# Side-chain edits in a nanobody against a RES domain-containing protein

The target is a RES domain-containing protein from a Deltaproteobacteria bacterium.

Target sequence: MIRAWRIVNARNTTTAFSGDGSRRSGGRWNSRGYRAVYLADSLALATLEVMVHGVSYATLQNYVCIVATIPKKIIQEVDLKSLPRNWQDDLPPAEVRELGDRWLNEQKSAALKVPSAVIPVEFNYVLNPRHKDFRKIEIAEPLSLVFDKRLFGPRQY

Starting nanobody, numbered sequentially along the chain: QVQLVETGGGLVQAGGSLRLSCAASGNISSVFAMGWFRQAPGKQRELVAAIMSSGGTIYADSVKGRFTISRDNTKGSVYLQMNSLKPEDTAVYYCAALEQGPRTTIQIYWGRGTQVTVSS

Structure prediction before any mutation:
């Protein structure tokens, strides 16, 4: 069993694992039209990924953290040797999303372990909510992503 | 508790370089990342660069290729080498340490900040 972390705005809690957001807009590992859910392998990575993409630390008070517990047996790993050398680019080559699209279409596993484009020595998990084994993933109740006011103040004495 | 002290800010002409240093003290055993945020007048404080305890580094798009973050794990010090500075880099730069608290709490310890001013 492994833990993976998803941070979403509290208003989106009920749809956080539906894959609808990625279906509408696509993601690094999926084209539009495919449902995929993106998680980080730690709260640390999840937090930094959200911050680097423009969510301020002050706004994170409106966000929830959801932990998914994933059986190791339903996780496949991306073959790192199959990735194009520019897979991390902000506009990655189509081969990256096509790899994810094939994995989704072929129903190979409920979870895919991929390198983080933000911190490549760390990992993300892509979930297929339409896979039969998705039901084996335990999705915990959302918890507020809490920041102690003393720690967010402009003064640290 | 973690205390952070920045040094190295100042006035520099565009195209110049500065190196910021951050000394951390206290219990840093639960700190998962250290890094730099900056705040220009009238703007929100934004992440500039961070280094995770795993060694992974992260940079805002606006500084990629110009800034380099590094860490001395034996001293608990973090450095930001800032090259090819631009007037838009003018801000107060804050060292930060990010710690995972109980449950899903993220605790951020802030330094006092150091002014960086880039003149054209």
């Amino acid at each position: 069993m492994i833990r993976a972390w998803r941070i979403v705005n509290a208003r989106n809690t009920t749809t956080a694992f539906s894959g609808d957001g990625s279906r509408r807009s696509g993601g690094r590992w999926n084209s539009r039209g495919y449902r995929a859910v993106y998680l980080a392998d730690s709260l640390a990575l999840a937090t930094l990924e959200v911050m680097v993409h423009g969510v301020s630390y002050a706004t994170l008070q409106n966000y929830v953290c959801i932990v998914a517990t994933i059986p190791k047996k339903i996780i496949q790993e991306v073959d790192l040797k199959s990735l194009p050398r520019n897979w991390q680019d902000d506009l990655p080559p189509a081969e990256v999303r096509e790899l994810g699209d094939r994995w989704l279409n072929e129903q190979k596993s409920a979870a895919l372990k991929v390198p983080s484009a933000v911190i490549p020595v760390e990992f993300n998990y892509v979930l297929n909510p339409r896979h039969k084994d998705f039901r084996k993933i335990e999705i915990a109740e959302p918890l507020s992503l809490v920041f102690d006011k003393r720690l967010f103040g402009p003064r640290q004495y | 508790q973690v205390q952070l002290v920045e040094t190295g800010g100042g006035l520099v002409q565009a195209g110049g370089s500065l190196r910021l240093s951050c000394a951390a003290s206290g219990n840093i055993s639960s700190v998962f990342a250290m890094g730099w945020f900056r705040q220009a007048p009238g703007k929100q404080r934004e992440l500039v660069a961070a280094i995770m305890s795993s060694g992974g580094t992260i940079y805002a798009d606006s500084v990629k290729g110009r800034f380099t973050i590094s860490r001395d794990n034996t001293k608990g010090s973090v450095y930001l080498q800032m090259n090819s500075l631009k007037p838009e880099d003018t801000a107060v730069y804050y060292c930060a340490a990010l710690e995972q608290g109980p449950r899903t709490t993220i605790q951020i310890y802030w330094g006092r900040g150091t002014q960086v001013t880039v003149s054209s």

Every structure and every judgment of binding here comes from computation, not experiment.

## 1. Tyrosine 59 to phenylalanine

Editing the binder's tyrosine 59 to phenylalanine leaves computed binding about level. Either ring only grazes the target's Val52, so the hydroxyl of this CDR2 residue appears dispensable. The parent sequence keeps tyrosine.

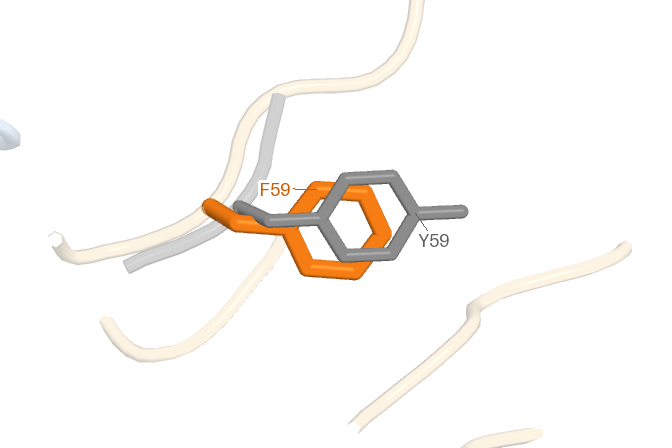
Tyrosine 59 to phenylalanine, with no target residue near enough to draw; close-ups show old side chains gray, new ones orange and target residues blue. Here and below, any dashes link polar atoms that lie close in one sampled model; the text counts only contacts that most of the models share.

## 2. Threonine 104 to arginine

With threonine 104 changed to arginine in CDR3, the variant ranks lower and is dropped. Threonine packs against the target's Cys65 and Leu143 and hydrogen-bonds to its Ser144 backbone. Arginine loses these contacts and sits near the target's Arg3, where like charges probably repel.

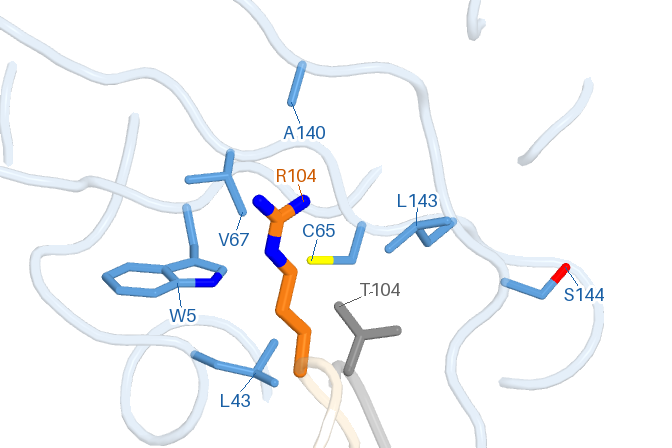
Threonine 104 to arginine, near the target's Cys65, Leu143 and Ser144.

## 3. Methionine 52 to arginine, threonine 104 to asparagine

Changing methionine 52 to arginine and threonine 104 to asparagine makes the modelled interaction stronger. In CDR2, arginine gives up the target's Ala44, retains its Leu48 and Ile119, and turns simple packing on its Glu122 into a salt bridge. Asparagine trades threonine's contacts for a hydrogen bond to the target's Trp5. This variant cannot apportion the credit, and both edits enter the parent sequence.

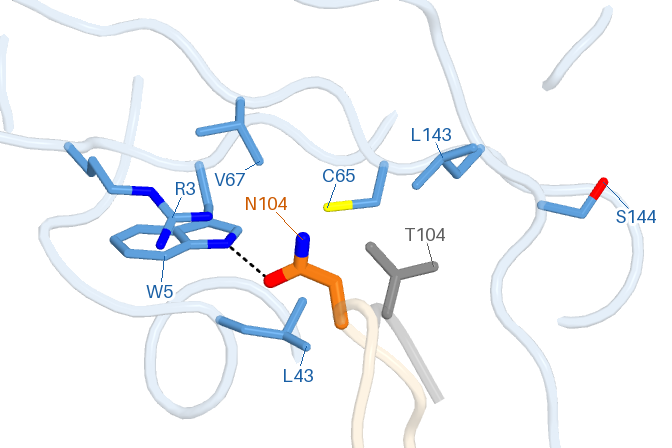
Threonine 104 to asparagine, near the target's Trp5, Cys65 and Leu143.

## 4. Alanine 33 to isoleucine

The predicted effect of alanine 33 to isoleucine, in CDR1, is negative. Alanine touches the target's Leu48; isoleucine also reaches its Ala44 and Thr47, and other binder residues gain contacts too. These additions do not explain the decline, though crowding is possible. Alanine stays.

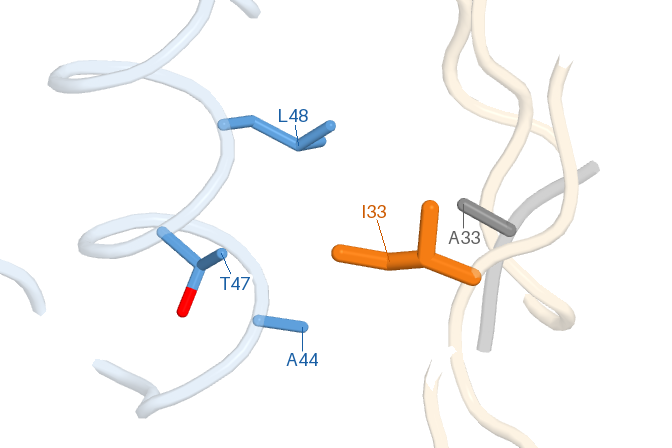
Alanine 33 to isoleucine, beside the target's Ala44, Thr47 and Leu48.

## 5. Asparagine 104 to isoleucine

Computed binding goes down when asparagine 104 becomes isoleucine. Packing on the target's Leu43 and Leu143 replaces the hydrogen bond to its Trp5, apparently a poor exchange. Asparagine is retained.

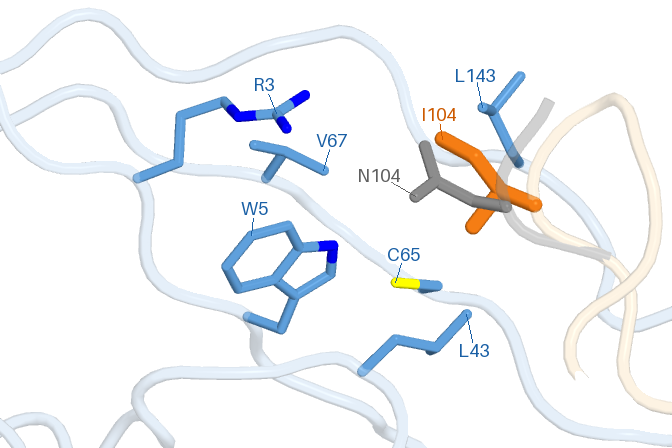
Asparagine 104 to isoleucine, near the target's Trp5, Leu43 and Leu143.

## 6. Alanine 33 to proline

The variant with alanine 33 changed to proline ranks far lower and is discarded. Alanine rests on the target's Leu48, but with proline no reliable complex emerges. Proline restricts the backbone and removes its amide hydrogen, which may distort CDR1.

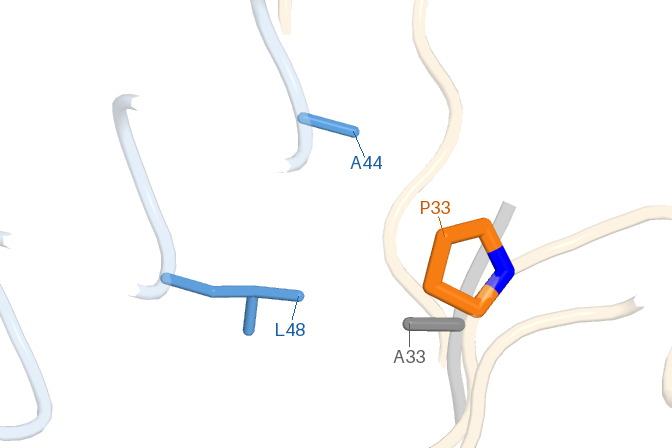
Alanine 33 to proline, beside the target's Ala44 and Leu48.

## 7. Arginine 103 to tyrosine

For arginine 103 to tyrosine, the predicted effect is strongly negative, and the binder cannot be placed with confidence. This CDR3 arginine only brushes the target's Leu143, too little contact to explain the loss. It remains in the parent sequence.

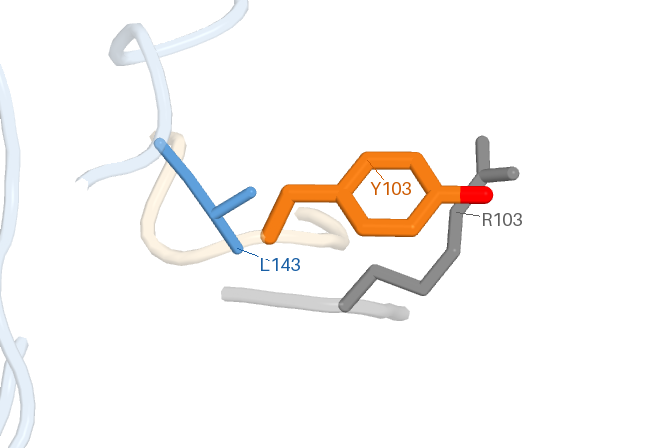
Arginine 103 to tyrosine, overlaid on the parent's pose near the target's Leu143.

## 8. Isoleucine 106 to phenylalanine

Changing isoleucine 106 to phenylalanine in CDR3 makes the modelled interaction much weaker. Isoleucine packs on the target's Leu43 and Phe147 and forms a backbone-to-backbone hydrogen bond with its Val146. Phenylalanine instead meets the target's Thr47 and Leu145, without that bond. The ring may be too bulky to let the backbones pair, so isoleucine stays.

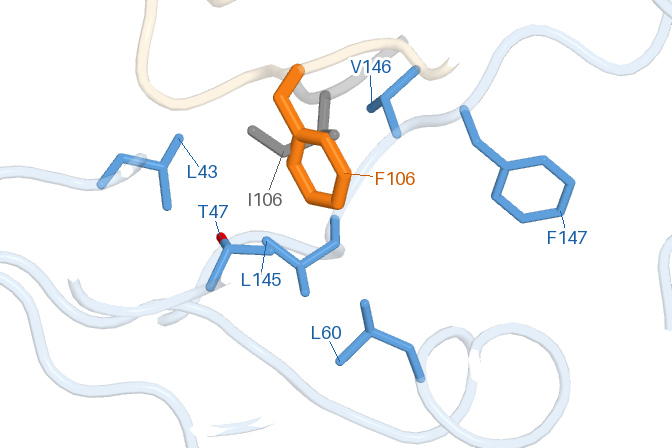
Isoleucine 106 to phenylalanine, among the target's Leu43, Thr47, Leu145, Val146 and Phe147.

## 9. Glutamine 100 to arginine, asparagine 104 to threonine

Together, glutamine 100 to arginine and asparagine 104 to threonine send computed binding down. In CDR3, position 100 loses the target's Leu43 and finds no lasting partner, while position 104 swaps the Trp5 hydrogen bond for packing on the target's Leu143. The binder's Gln107 newly touches the target's Lys149. Either edit could be responsible, and neither is kept.

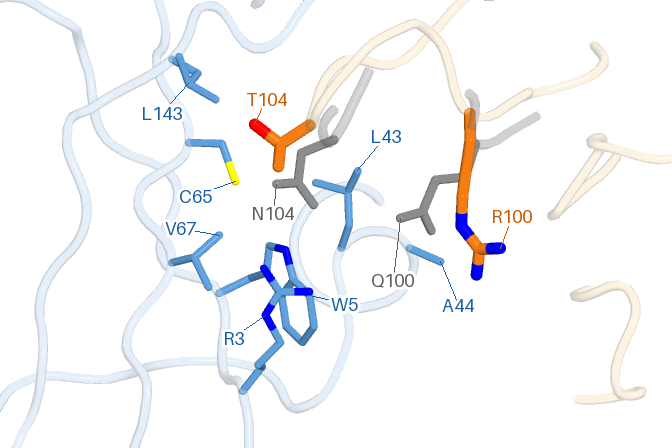
Glutamine 100 to arginine and asparagine 104 to threonine, near the target's Trp5, Leu43 and Leu143.

## 10. Isoleucine 106 to valine

With isoleucine 106 changed to valine, the variant ranks about the same. Valine retains the target's Leu43, exchanges its Phe147 for Thr47 and Leu145, and bonds to the target backbone at Leu145 instead of Val146. Unlike phenylalanine, it preserves backbone pairing, which may be what matters. The parent sequence is unchanged.

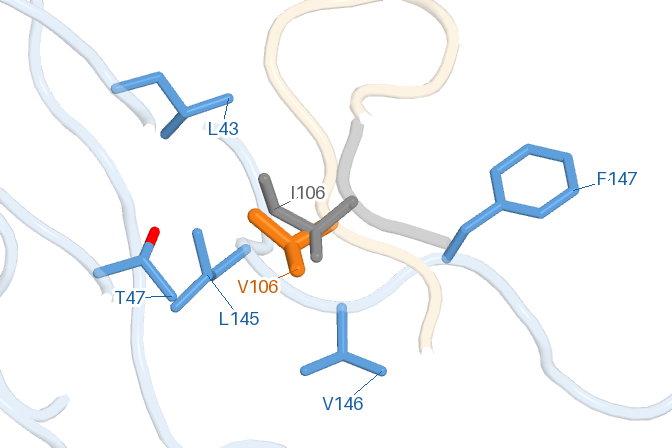
Isoleucine 106 to valine, among the target's Leu43, Thr47 and Leu145.

## 11. Isoleucine 58 to asparagine

Computed binding goes down sharply for isoleucine 58 to asparagine, in CDR2. Isoleucine covers the target's Leu48, Val52, Val118 and Ile119; asparagine reaches only the first two. The binder's Asn104 also loses its hydrogen bond, although its Arg52 and Ser54 gain contacts. A polar amide probably suits this hydrophobic patch poorly, and the edit is dropped.

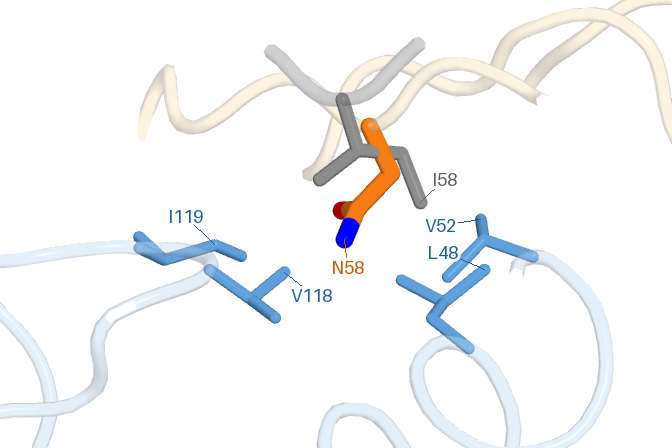
Isoleucine 58 to asparagine, facing the target's Leu48, Val52, Val118 and Ile119.

## 12. Phenylalanine 32 to leucine, leucine 98 to methionine

The modelled interaction gets weaker with phenylalanine 32 to leucine and leucine 98 to methionine. In CDR1, position 32 keeps the target's Ala44 but loses its Leu48. In CDR3, position 98 moves from the target's Met51 to its Ala44, Thr47 and Leu48. The binder's Ser54 gains a hydrogen bond, while its Ile58 leaves the target's Ile119. The repacking may fit less well, but neither edit can be singled out. Both are dropped.

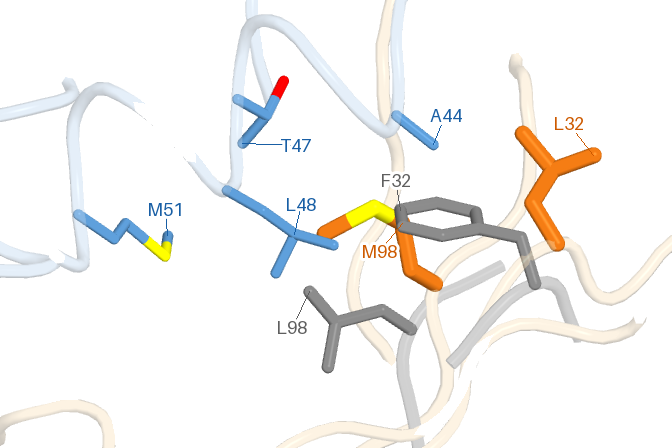
Phenylalanine 32 to leucine and leucine 98 to methionine, beside the target's Ala44, Thr47, Leu48 and Met51.

## 13. Alanine 33 to aspartate, tyrosine 109 to lysine

A variant combining alanine 33 to aspartate with tyrosine 109 to lysine ranks far lower, yields no trustworthy pose and is discarded. In the parent sequence, Ala33 touches the target's Leu48 and Tyr109, in CDR3, has no stable target contact. Burying a charge against leucine could be costly, but lysine may also contribute.

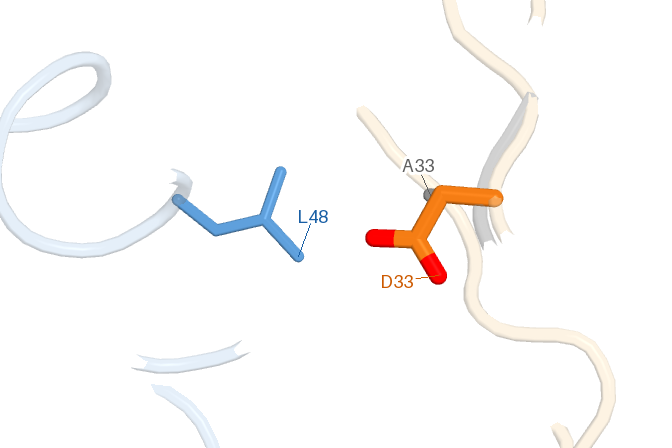
Alanine 33 to aspartate, overlaid on the parent's pose beside the target's Leu48.

## 14. Leucine 98 to asparagine

Leucine 98 to asparagine has a large negative predicted effect and leaves the binding mode uncertain. Leucine packs on the target's Met51, a nonpolar neighbor that probably cannot satisfy an amide's need for hydrogen bonds. Leucine stays.

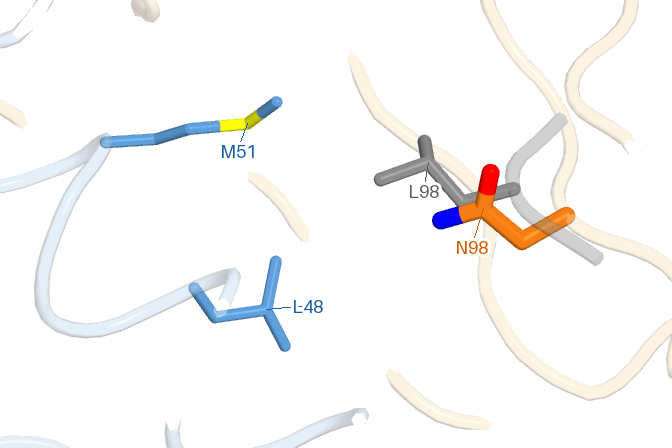
Leucine 98 to asparagine, overlaid on the parent's pose near the target's Leu48 and Met51.

## 15. Isoleucine 108 to phenylalanine

Computed binding goes up when isoleucine 108, in CDR3, becomes phenylalanine. Isoleucine touches the target's Tyr57 and Phe147. The ring keeps Tyr57 and exchanges Phe147 for the target's Met51, Leu60 and Val146, apparently filling a hydrophobic hollow more completely. The binder's Arg103 also reaches the target's Phe152. This variant becomes the parent sequence.

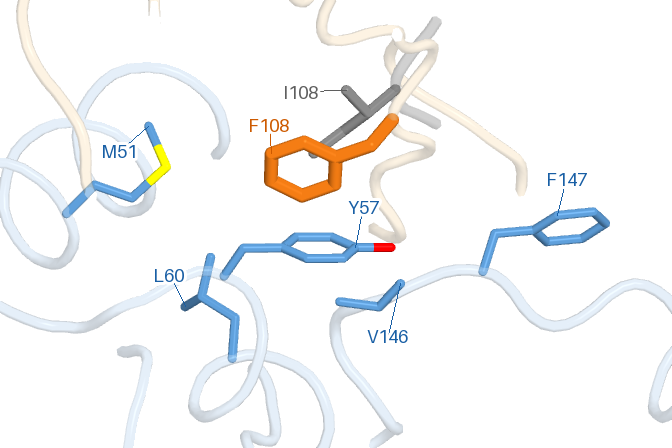
Isoleucine 108 to phenylalanine, among the target's Met51, Tyr57, Leu60, Val146 and Phe147.

## 16. Arginine 52 to leucine

With arginine 52 changed to leucine, the modelled interaction gets weaker. Leucine retains the target's Leu48 and Ile119 and adds its Ala44, and the binder's Ala50 also meets that Leu48. The salt bridge to the target's Glu122 is gone, however, and seems worth more than the added packing. Arginine is kept.

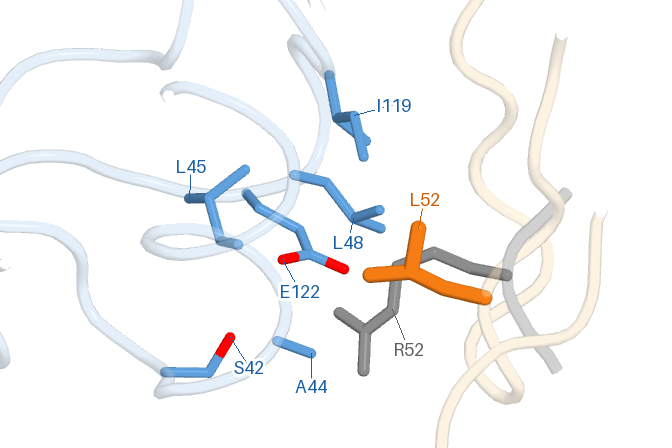
Arginine 52 to leucine, near the target's Ala44, Leu48, Ile119 and Glu122.

## 17. Isoleucine 58 to proline

The variant with isoleucine 58 changed to proline ranks higher. Proline lets go of the target's Val52 but holds its Leu48, Val118 and Ile119, and the binder's framework Gln44 gains contact with the target's Ala58. Unlike asparagine, proline keeps the patch in nonpolar company. It may also stiffen CDR2, though the contacts do not fully explain the gain. The edit joins the parent sequence.

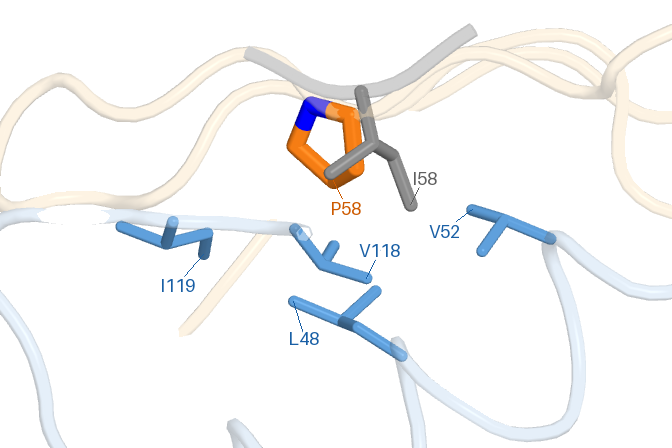
Isoleucine 58 to proline, facing the target's Leu48, Val52, Val118 and Ile119.

## 18. Isoleucine 28 to threonine

The predicted effect of isoleucine 28 to threonine is essentially neutral. Neither side chain at this CDR1 position makes lasting contact with the target, and the parent sequence stands.

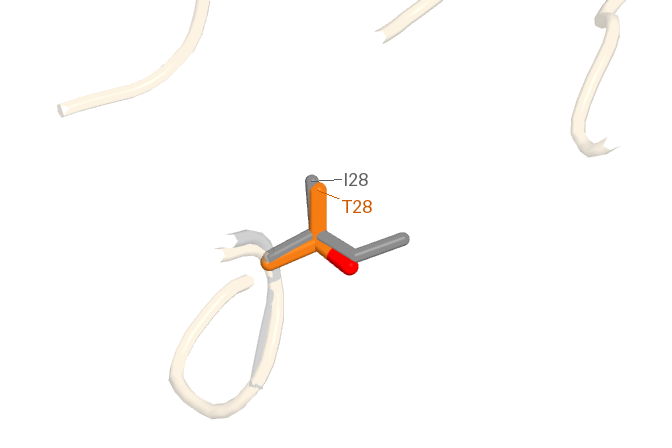
Isoleucine 28 to threonine, with no target residue near enough to draw.

## What the target asks of a binder

The best design carries Arg52, Pro58, Asn104 and Phe108. It ranks far higher than the starting nanobody, with a confidently predicted interface.

Final sequence: QVQLVETGGGLVQAGGSLRLSCAASGNISSVFAMGWFRQAPGKQRELVAAIRSSGGTPYADSVKGRFTISRDNTKGSVYLQMNSLKPEDTAVYYCAALEQGPRNTIQFYWGRGTQVTVSS

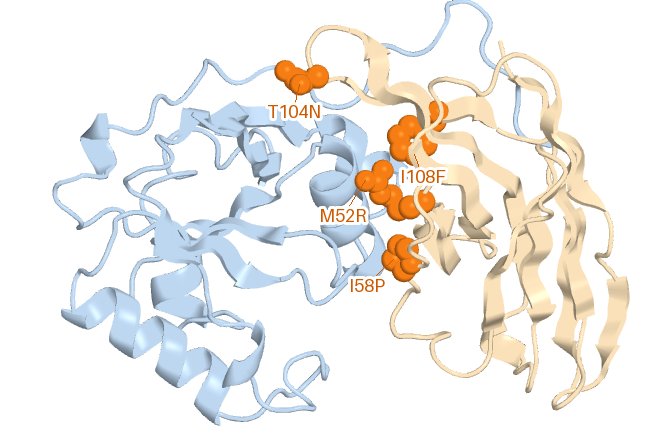
The final complex, with the target pale blue, the binder pale orange and side chains that differ from the start as orange spheres.

The predictions favor close nonpolar packing on the target's helical residues Leu43, Leu48, Met51, Tyr57 and Leu60, and on its loop residues Val118 and Ile119. On the binder, that means proline at 58, leucine at 98, phenylalanine at 108 and a small alanine at 33. Framework residues add to this cover: Phe37 and Leu47 meet the target's Met51, and Trp110 its Tyr57.

They also favor well-placed polar contacts: arginine at binder position 52 for the target's Glu122, and asparagine at 104 for its Trp5. Isoleucine or valine at 106 lets CDR3 pair with the target backbone around Leu145 to Phe147.

The binder edits to avoid, by these predictions, are asparagine at 58 or 98, larger residues or proline at 33, phenylalanine at 106, tyrosine at 103, and arginine or isoleucine at 104. Extra contacts alone do not raise computed binding, particularly when they cost a salt bridge or hydrogen bond.